# Changing a minibinder against a Sodalis DUF7446 family protein

The target is a DUF7446 family protein from Sodalis.

Target sequence: MAKNIHIGLSPLTGTIFAGTAKPMKGGPAGAMQFTGEKVDVTDLALGAVAQKLAMEGGVASFTMVDGRTLQLRAEYIAKPAAPIVRRCPRCGSSLVTTERRPNGNSTCDQGHIFPTASANGGSHGKN

Starting minibinder: SLFLSKLKPGDEIYTTQDVLSKKGEIHHVKRKALKLKNGNLLVETEIFDENGNRVQPKETFELKKGDEFWFEFN

A model of the two together, with the target as the first chain:
Amino acid sequence: MAKNIHIGLSPLTGTIFAGTAKPMKGGPAGAMQFTGEKVDVTDLALGAVAQKLAMEGGVASFTMVDGRTLQLRAEYIAKPAAPIVRRCPRCGSSLVTTERRPNGNSTCDQGHIFPTASANGGSHGKN
Amino acid sequence: SLFLSKLKPGDEIYTTQDVLSKKGEIHHVKRKALKLKNGNLLVETEIFDENGNRVQPKETFELKKGDEFWFEFN
Repeated sequence: MAKNIHIGLSPLTGTIFAGTAKPMKGGPAGAMQFTGEKVDVTDLALGAVAQKLAMEGGVASFTMVDGRTLQLRAEYIAKPAAPIVRRCPRCGSSLVTTERRPNGNSTCDQGHIFPTASANGGSHGKN
Repeated sequence: SLFLSKLKPGDEIYTTQDVLSKKGEIHHVKRKALKLKNGNLLVETEIFDENGNRVQPKETFELKKGDEFWFEFN
């Protein structure tokens, strides 16, 4: 396993690669090229960075050579709230007991069982 | 999801990236890459301002087969 691993973002494809690399001969200034095997690490790198930022308060800042600050942020997004009004789609009863899990069911006071997402809450209630 | 090494001769990639210049002007960085029969990739870079004027001479270079490239983060 090589000790001189570099990680770089392709400006042509947006893929993040990892592998051994060196400055590009005869290419644009500041360009690097991979010299051997390289691996697409896009999802792994993004996942690891997201985990790191979430554990450490969600922000990393970089002072760029042109004087600007580039900021990277990770935030959890709250789970969407259940619909405010719930009624049984079969009988219209508003007396409904709901399971507290994703994709759970609700049961009305008449015993009808239905997916909670299908209750009277909007066009997205199907799932 | 696209690897440059998977391109076939004659395949082309076109990309556009908007960047902010030091003067605060948006520049359009356009790249064209053509896969050659020898397996190398011919890469052209053009930069235009918001009015469509070229802001530097077109740059061209040839990327060796199997090599990906990037610019150092700074």

All structures and binding outcomes here are computed predictions, not measurements.

## Step 1: Lys24 and Leu26

The binder receives lysine in place of Gly24 and leucine in place of Ile26, two second-strand residues with no steady target contact. The model predicts impaired binding and cannot place the variant reliably, so contacts offer no explanation. The starting design remains the parent, the best design so far, on which the next changes are made.

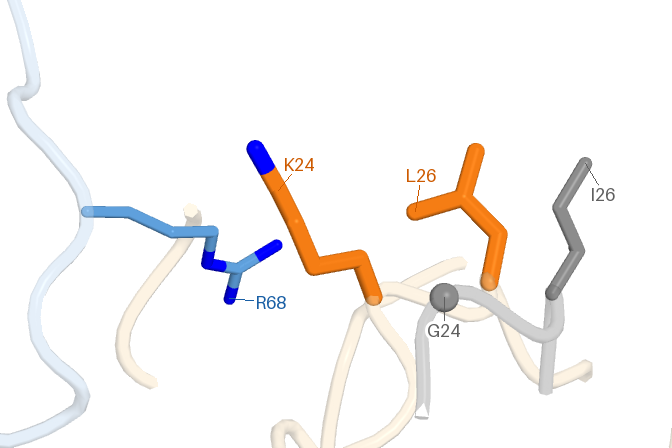
Binder Lys24 and Leu26 overlaid on the parent's pose near target Arg68, with old side chains gray, new ones orange and target residues blue. Throughout, dashed lines are the polar contacts of just the one model drawn; the text goes by what most predictions agree on, which may be fewer bonds.

## Step 2: Asp68 and Phe70

The binder's C-terminal loop takes aspartate in place of Glu68 and phenylalanine in place of Trp70. The glutamate touches target Phe17, Phe34 and Lys38; the tryptophan covers a patch including target His6, Gly8, Ala21, Met32 and Phe34.

Against the parent, the prediction is better, and both changes are kept. The pose shifts, Asp68 hydrogen-bonds to target Ser10, and Phe70 retains the patch and a backbone hydrogen bond to target Met32. The smaller side chains may seat the loop better, though neither can be credited alone.

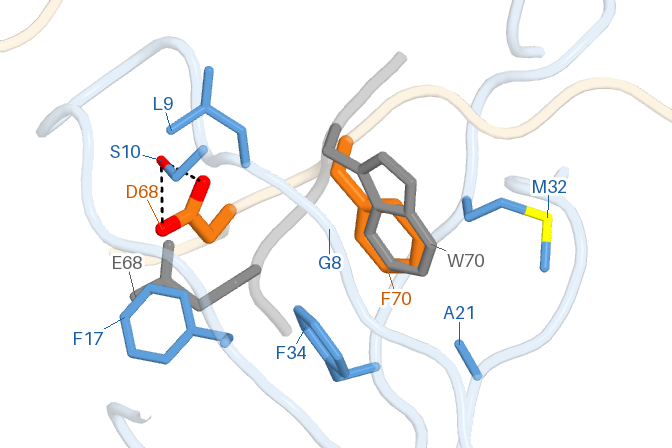
Binder Asp68 and Phe70 with target Ser10, Phe17, Met32 and Phe34.

## Step 3: Val26 and Lys68

Valine in place of Ile26 alters a residue grazing target Phe62 to Met64, and lysine in place of Asp68 replaces the partner of target Ser10. The variant is predicted to be a far worse binder than the parent and is dropped. No dependable pose emerges; a long, positive side chain may suit a site near target Lys38 poorly.

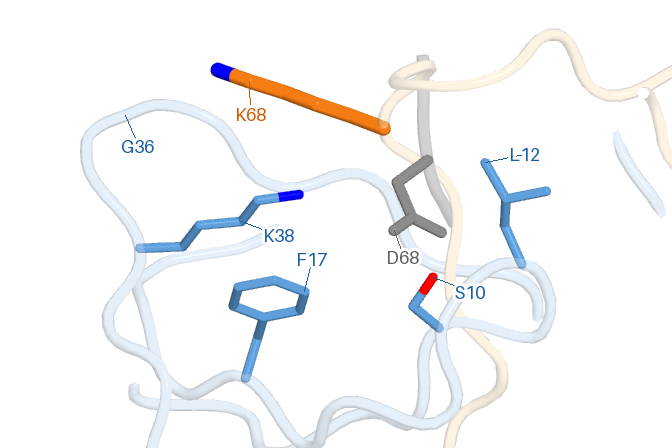
Binder Lys68 with target Ser10, Phe17 and Lys38.

## Step 4: Asn67 and Asp72

The loop receives asparagine in place of Asp67, which brushes target Leu12 and Gln33, and aspartate in place of Glu72, which hydrogen-bonds to target His6 and, through its backbone, Gly30. Modelled binding is impaired, so the parent stays. The pose is uncertain, but the shorter acid may fail to reach the histidine.

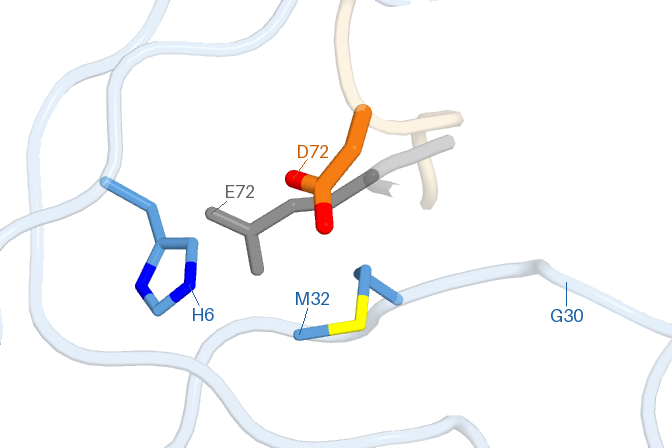
Binder Asp72 with target His6, Gly30 and Met32.

## Step 5: Ile45 and Glu71

This step puts isoleucine in place of third-strand Thr45, which touches target Pro28, and glutamate in place of Phe71, which rests on target Pro28, Gly30 and Ala31. The computed result is worse than the parent's, and neither change is kept. In a shifted pose, Ile45 still meets the proline, while Glu71 only grazes target Leu9 and Gly30. A charged group probably substitutes poorly for a ring on this nonpolar loop.

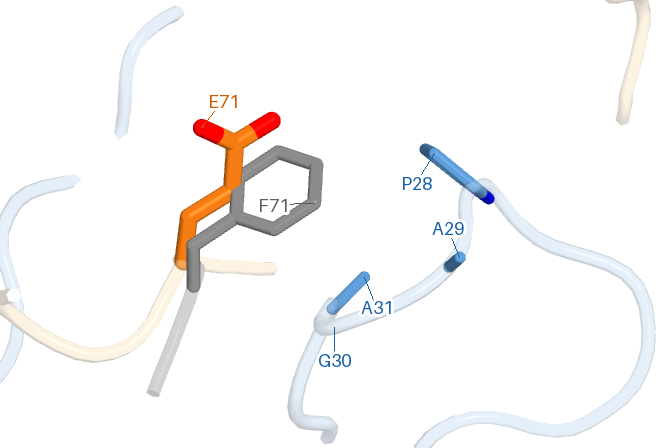
Binder Glu71 with target Pro28 to Ala31.

## Step 6: Met55 and Phe68

Methionine in place of Val55, a loop residue without lasting target contact, accompanies phenylalanine in place of Asp68, the partner of target Ser10. The variant is expected to bind far worse than the parent and is discarded. Its placement is unresolved, but phenylalanine cannot supply the aspartate's hydrogen bond, which may contribute.

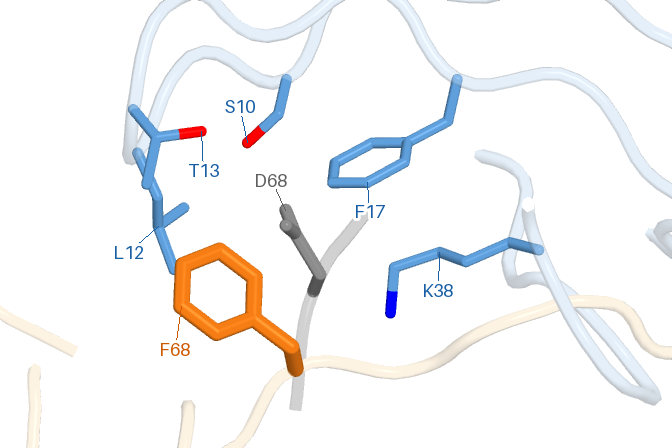
Binder Phe68 overlaid on the parent's pose near target Ser10, Phe17 and Lys38.

## Step 7: Val3 and Val5

The binder's helix takes valine in place of both Phe3, which lies along target Pro11 to Gly14, and Ser5, which hydrogen-bonds to the backbone of target Leu12. The model predicts greatly impaired binding, with no trustworthy pose, and the parent stands. Valine offers neither ring nor hydroxyl, and its branching near the backbone may unsettle the helix.

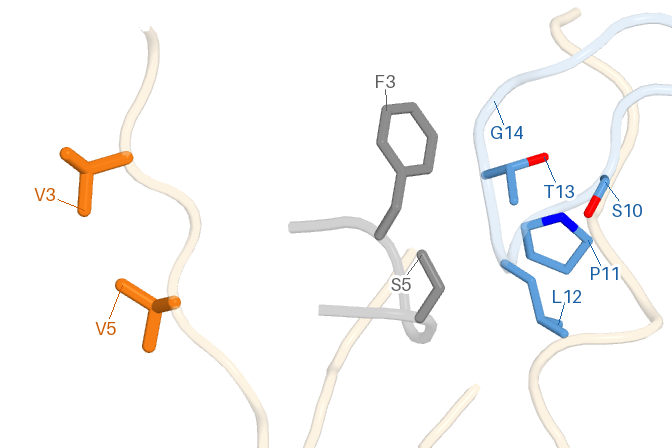
Binder Val3 and Val5 overlaid on the parent's pose beside target Ser10 to Gly14.

## Step 8: Ile20 and Arg25

The changes are isoleucine in place of first-strand Leu20, which touches target Phe62, and arginine in place of second-strand Glu25, which has no steady target partner. Relative to the parent, the prediction is better, and both carry forward. Ile20 meets the same phenylalanine and Arg25 finds no lasting partner, so the contacts do not explain the gain.

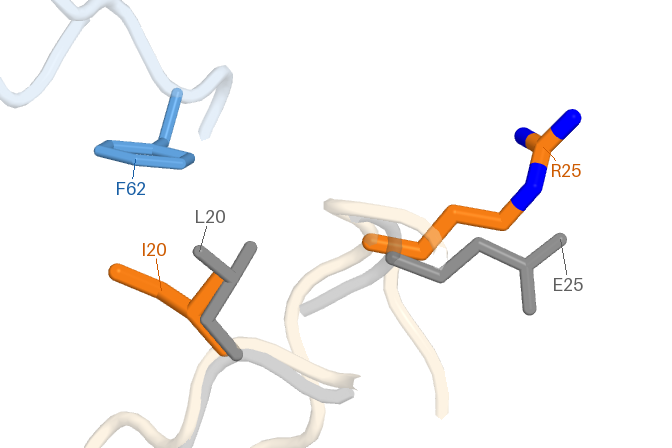
Binder Ile20 and Arg25 with target Phe62.

## Step 9: Ile5 and Leu50

Isoleucine in place of Ser5 removes a hydroxyl bonded to the backbone of target Leu12, while leucine in place of Glu50 alters a loop residue brushing target Val65. The variant is predicted to bind worse than the parent and is set aside. Ile5 keeps its backbone hydrogen bond and touches target Leu12 and Thr13; Leu50 only skims target Thr63 to Val65. The added nonpolar contact may not repay the lost side-chain bond.

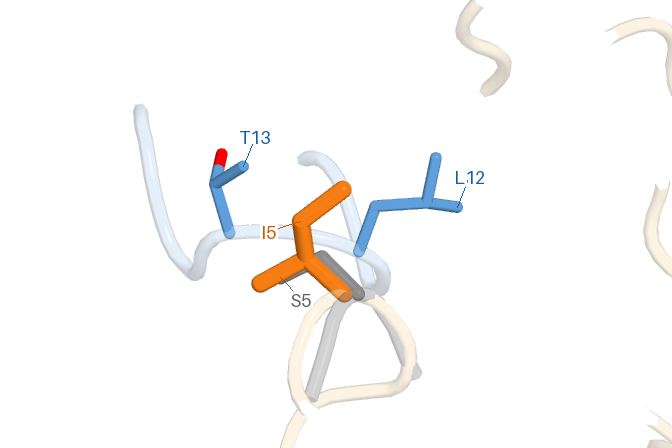
Binder Ile5 with target Leu12 and Thr13.

## Step 10: Pro68 and Val69

The loop takes proline in place of Asp68, which contacts target Ser10 and Leu12, and valine in place of Phe69, which lies against target Pro11 and Met24. Computed binding is severely impaired, and the parent is retained. Without a reliable pose, a constrained backbone, a missing hydrogen bond and a lost ring are all possible causes.

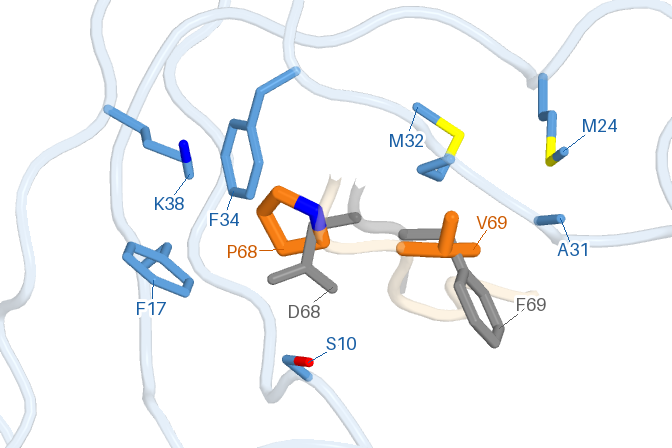
Binder Pro68 and Val69 with target Ser10, Phe17, Met24 and Phe34.

## Step 11: Leu61 and Leu73

Leucine goes in place of both fourth-strand Phe61, which touches target Met24 and Pro28, and loop residue Phe73, which touches target Gly30. Against the parent, the prediction is far worse, and both changes are dropped. The model settles on no clear arrangement; one or both sites may need a flat ring.

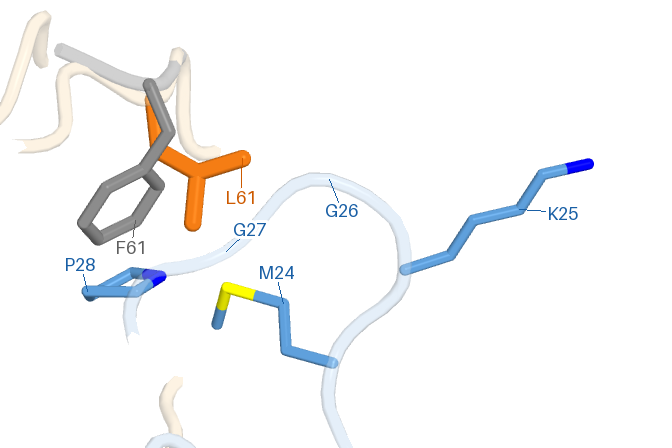
Binder Leu61 overlaid on the parent's pose beside target Met24 to Pro28.

## Step 12: Val20 and Phe28

The binder receives valine in place of Ile20, which meets target Phe62, and phenylalanine in place of second-strand His28, which meets target Met64 and Val65. The variant is modelled as a worse binder than the parent and is not kept. The pose shifts, Val20 now touches target Asp66, and Phe28 makes no steady contact. Losing these nonpolar partners may account for the decline.

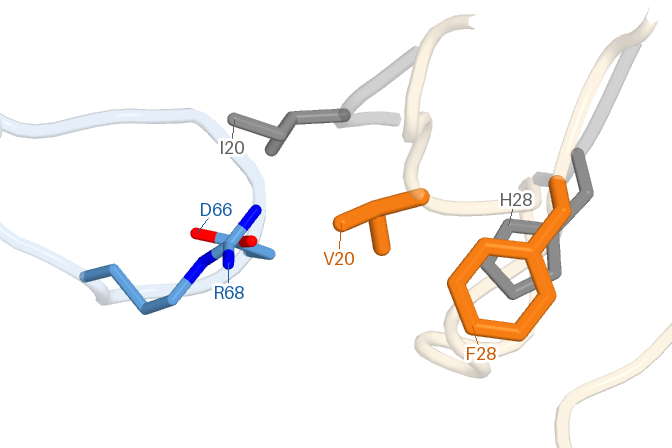
Binder Val20 and Phe28 with target Asp66 and Arg68, the parent overlaid on the new pose.

## Step 13: Val31 and Lys59

This step puts valine in place of second-strand Arg31, which touches target Pro11, and lysine in place of fourth-strand Glu59, which grazes target Gly27 and Pro28.

The model predicts greatly improved binding, and the variant becomes the parent. Val31 keeps its proline contact, and Lys59 settles against target Gly27 and Pro28. Binder Thr15 and Gln17 gain hydrogen bonds to the backbone of target Pro11 and Leu9, respectively, while binder Phe3 loses contacts. A compact valine and lysine's long hydrocarbon stem may suit these prolines better, but their contributions cannot be separated.

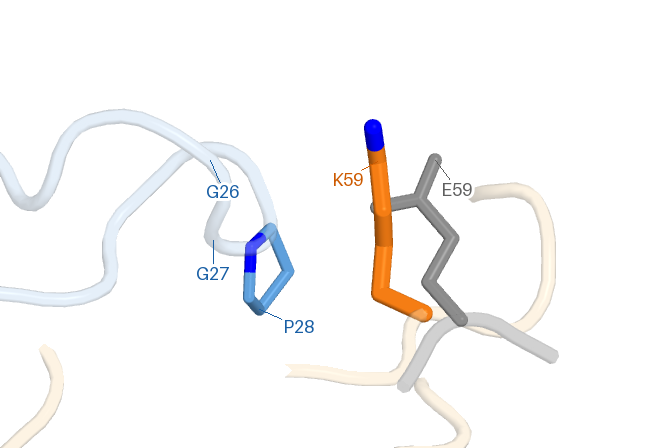
Binder Lys59 with target Gly26 to Pro28, the parent overlaid on the new pose.

## Step 14: Trp56 and Ser71

Tryptophan in place of Gln56 replaces a loop residue hydrogen-bonded to the backbone of target Ala29. Serine in place of Phe71 removes a ring touching target Pro11, Pro28, Gly30 and Ala31. The computed result is far worse than that of the parent, which stays. No convincing pose is found; the lost ring, the lost bond or tryptophan's bulk could be responsible.

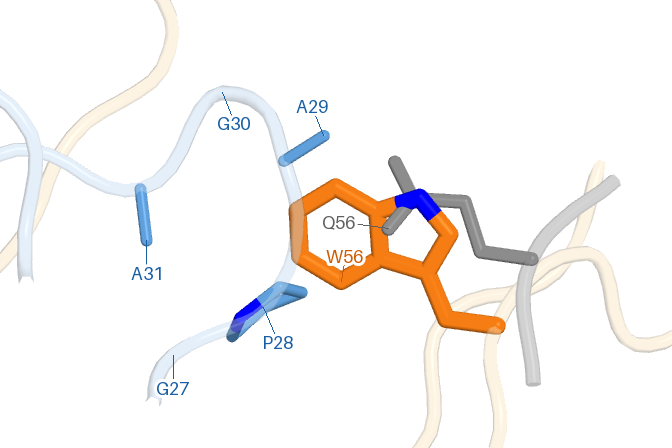
Binder Trp56 overlaid on the parent's pose near target Gly27 to Ala31.

## Step 15: Tyr70 and Leu71

The loop takes tyrosine in place of Phe70, on the patch around target Gly8, and leucine in place of Phe71, which spans target Pro11, Pro28, Gly30 and Ala31. The variant is expected to bind worse than the parent and is dropped. Tyr70 hydrogen-bonds to target His6, but binder Glu72 loses its own bond there, and Leu71 retains only target Ala31. The hydroxyl seems merely to trade one bond for another while leucine covers less surface.

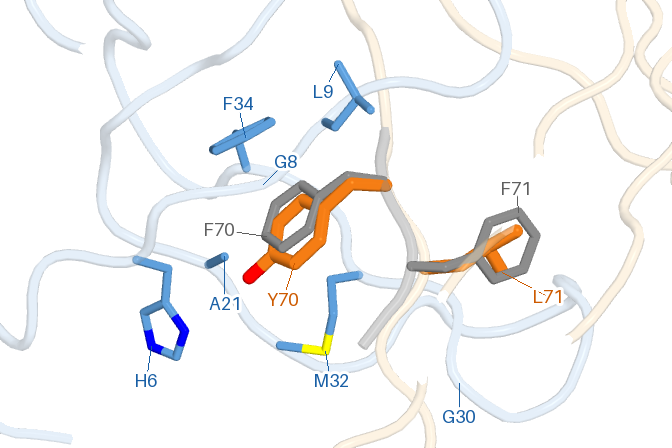
Binder Tyr70 and Leu71 with target His6, Gly8, Gly30, Met32 and Phe34.

## Step 16: Lys24 and Tyr73

Lysine in place of Gly24 returns, paired with tyrosine in place of Phe73. The glycine now shares a backbone hydrogen bond with target Val65, and the phenylalanine touches target Gly30.

Modelled binding improves, and both changes are kept. Lys24 preserves the backbone bond and adds contact with target Met64, while Tyr73 adds a hydrogen bond to the backbone of target Ala29. Either addition may help. The same lysine belongs to a losing pair in step 1, suggesting that the accompanying change or the surrounding interface matters.

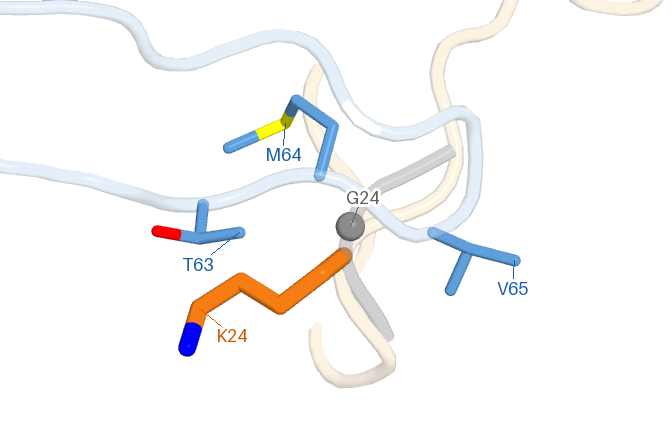
Binder Lys24 with target Thr63, Met64 and Val65.

## Step 17: Ile68 and Gly72

Isoleucine in place of Asp68 and glycine in place of Glu72 remove the acids bonded to target Ser10 and His6, respectively. Against the parent, the prediction is far worse, and neither is kept. Ile68 lies against target Phe17, Phe34 and Lys38, while Gly72 holds only the backbone bond to target Gly30. Nonpolar contact apparently cannot replace the lost bonds, and glycine may also loosen the loop.

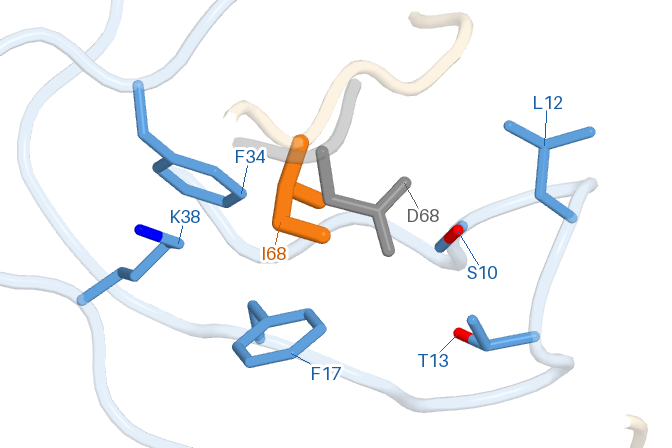
Binder Ile68 with target Ser10, Phe17, Phe34 and Lys38.

## Step 18: Arg13 and Lys70

The changes are arginine in place of first-strand Ile13, which touches target Leu12, and lysine in place of Phe70, on the patch around target Gly8. The variant is predicted to be a worse binder than the parent and is discarded. Arg13 has no steady contact, and Lys70 hydrogen-bonds to target His6 but loses target Ala21. Both sites probably prefer nonpolar side chains.

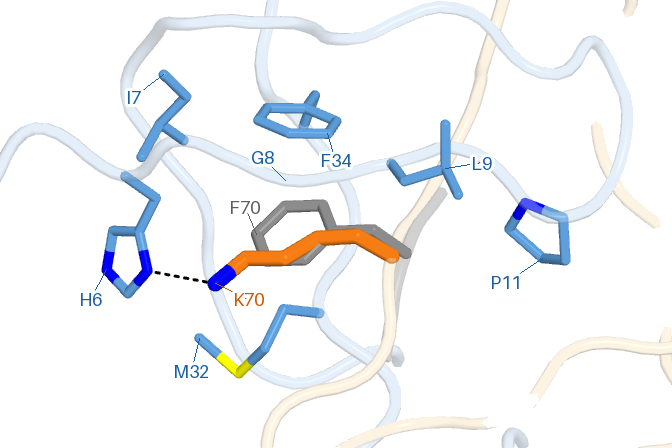
Binder Lys70 with target His6, Gly8, Met32 and Phe34.

## Step 19: Met4 and Tyr61

The binder takes methionine in place of helix residue Leu4, which touches target Thr13, and tyrosine in place of Phe61, which rests on target Met24 and Pro28. The model predicts impaired binding, so the parent stays. Both residues keep those partners and Tyr61 adds target Gly27, but binder Ile13 and Thr15 lose packing against target Leu12 and Pro11. Those indirect losses may outweigh the local gain.

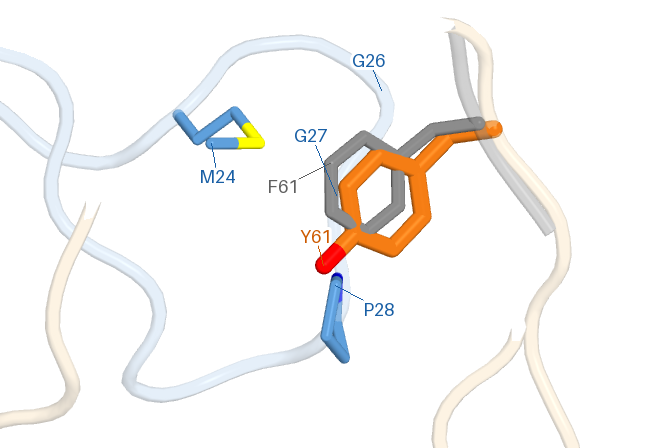
Binder Tyr61 with target Met24, Gly27 and Pro28.

## The final design

The best design is that of step 16, predicted to bind far better than the start, with a confidently modelled interface. It carries Ile20, Lys24, Arg25, Val31, Lys59, Asp68, Phe70 and Tyr73.

Final sequence: SLFLSKLKPGDEIYTTQDVISKKKRIHHVKVKALKLKNGNLLVETEIFDENGNRVQPKKTFELKKGDDFFFEYN

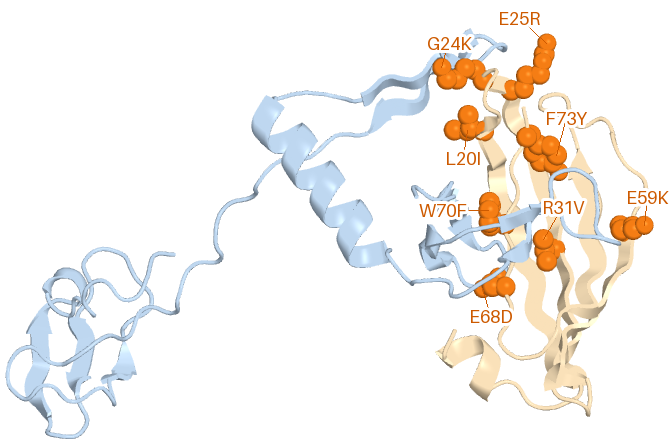
The final complex, with the target pale blue, the binder pale orange and side chains that differ from the start as orange spheres.

## What this target wants from a binder

Because every step pairs two changes, preferences at single positions are inferences. The predictions favor a C-terminal loop combining acids and aromatic rings. Binder Asp68 and Glu72 hydrogen-bond to target Ser10 and His6. Binder Phe70 covers the patch around target Gly8, Met32 and Phe34, while binder Phe69 and Phe71, joined by fourth-strand Phe61, cover target Pro11, Met24 and Pro28. Binder Tyr73 reaches the backbone of target Ala29.

On the binder's strands, the predictions favor hydrocarbon contact: Ile13 against target Leu12, Val31 against target Pro11, Lys59 along target Pro28, and Ile20 and Lys24 against target Met64. Polar Thr15, Gln17 and loop residue Gln56 of the binder add hydrogen bonds to the target's backbone.

The predictions disfavor variants with a positive or nonpolar residue at binder position 68, a shorter side chain at 72, or no ring at 61, 69, 70, 71 or 73. An added hydroxyl depends on its site: tyrosine belongs to a predicted gain at 73, but to predicted losses at 61 and 70.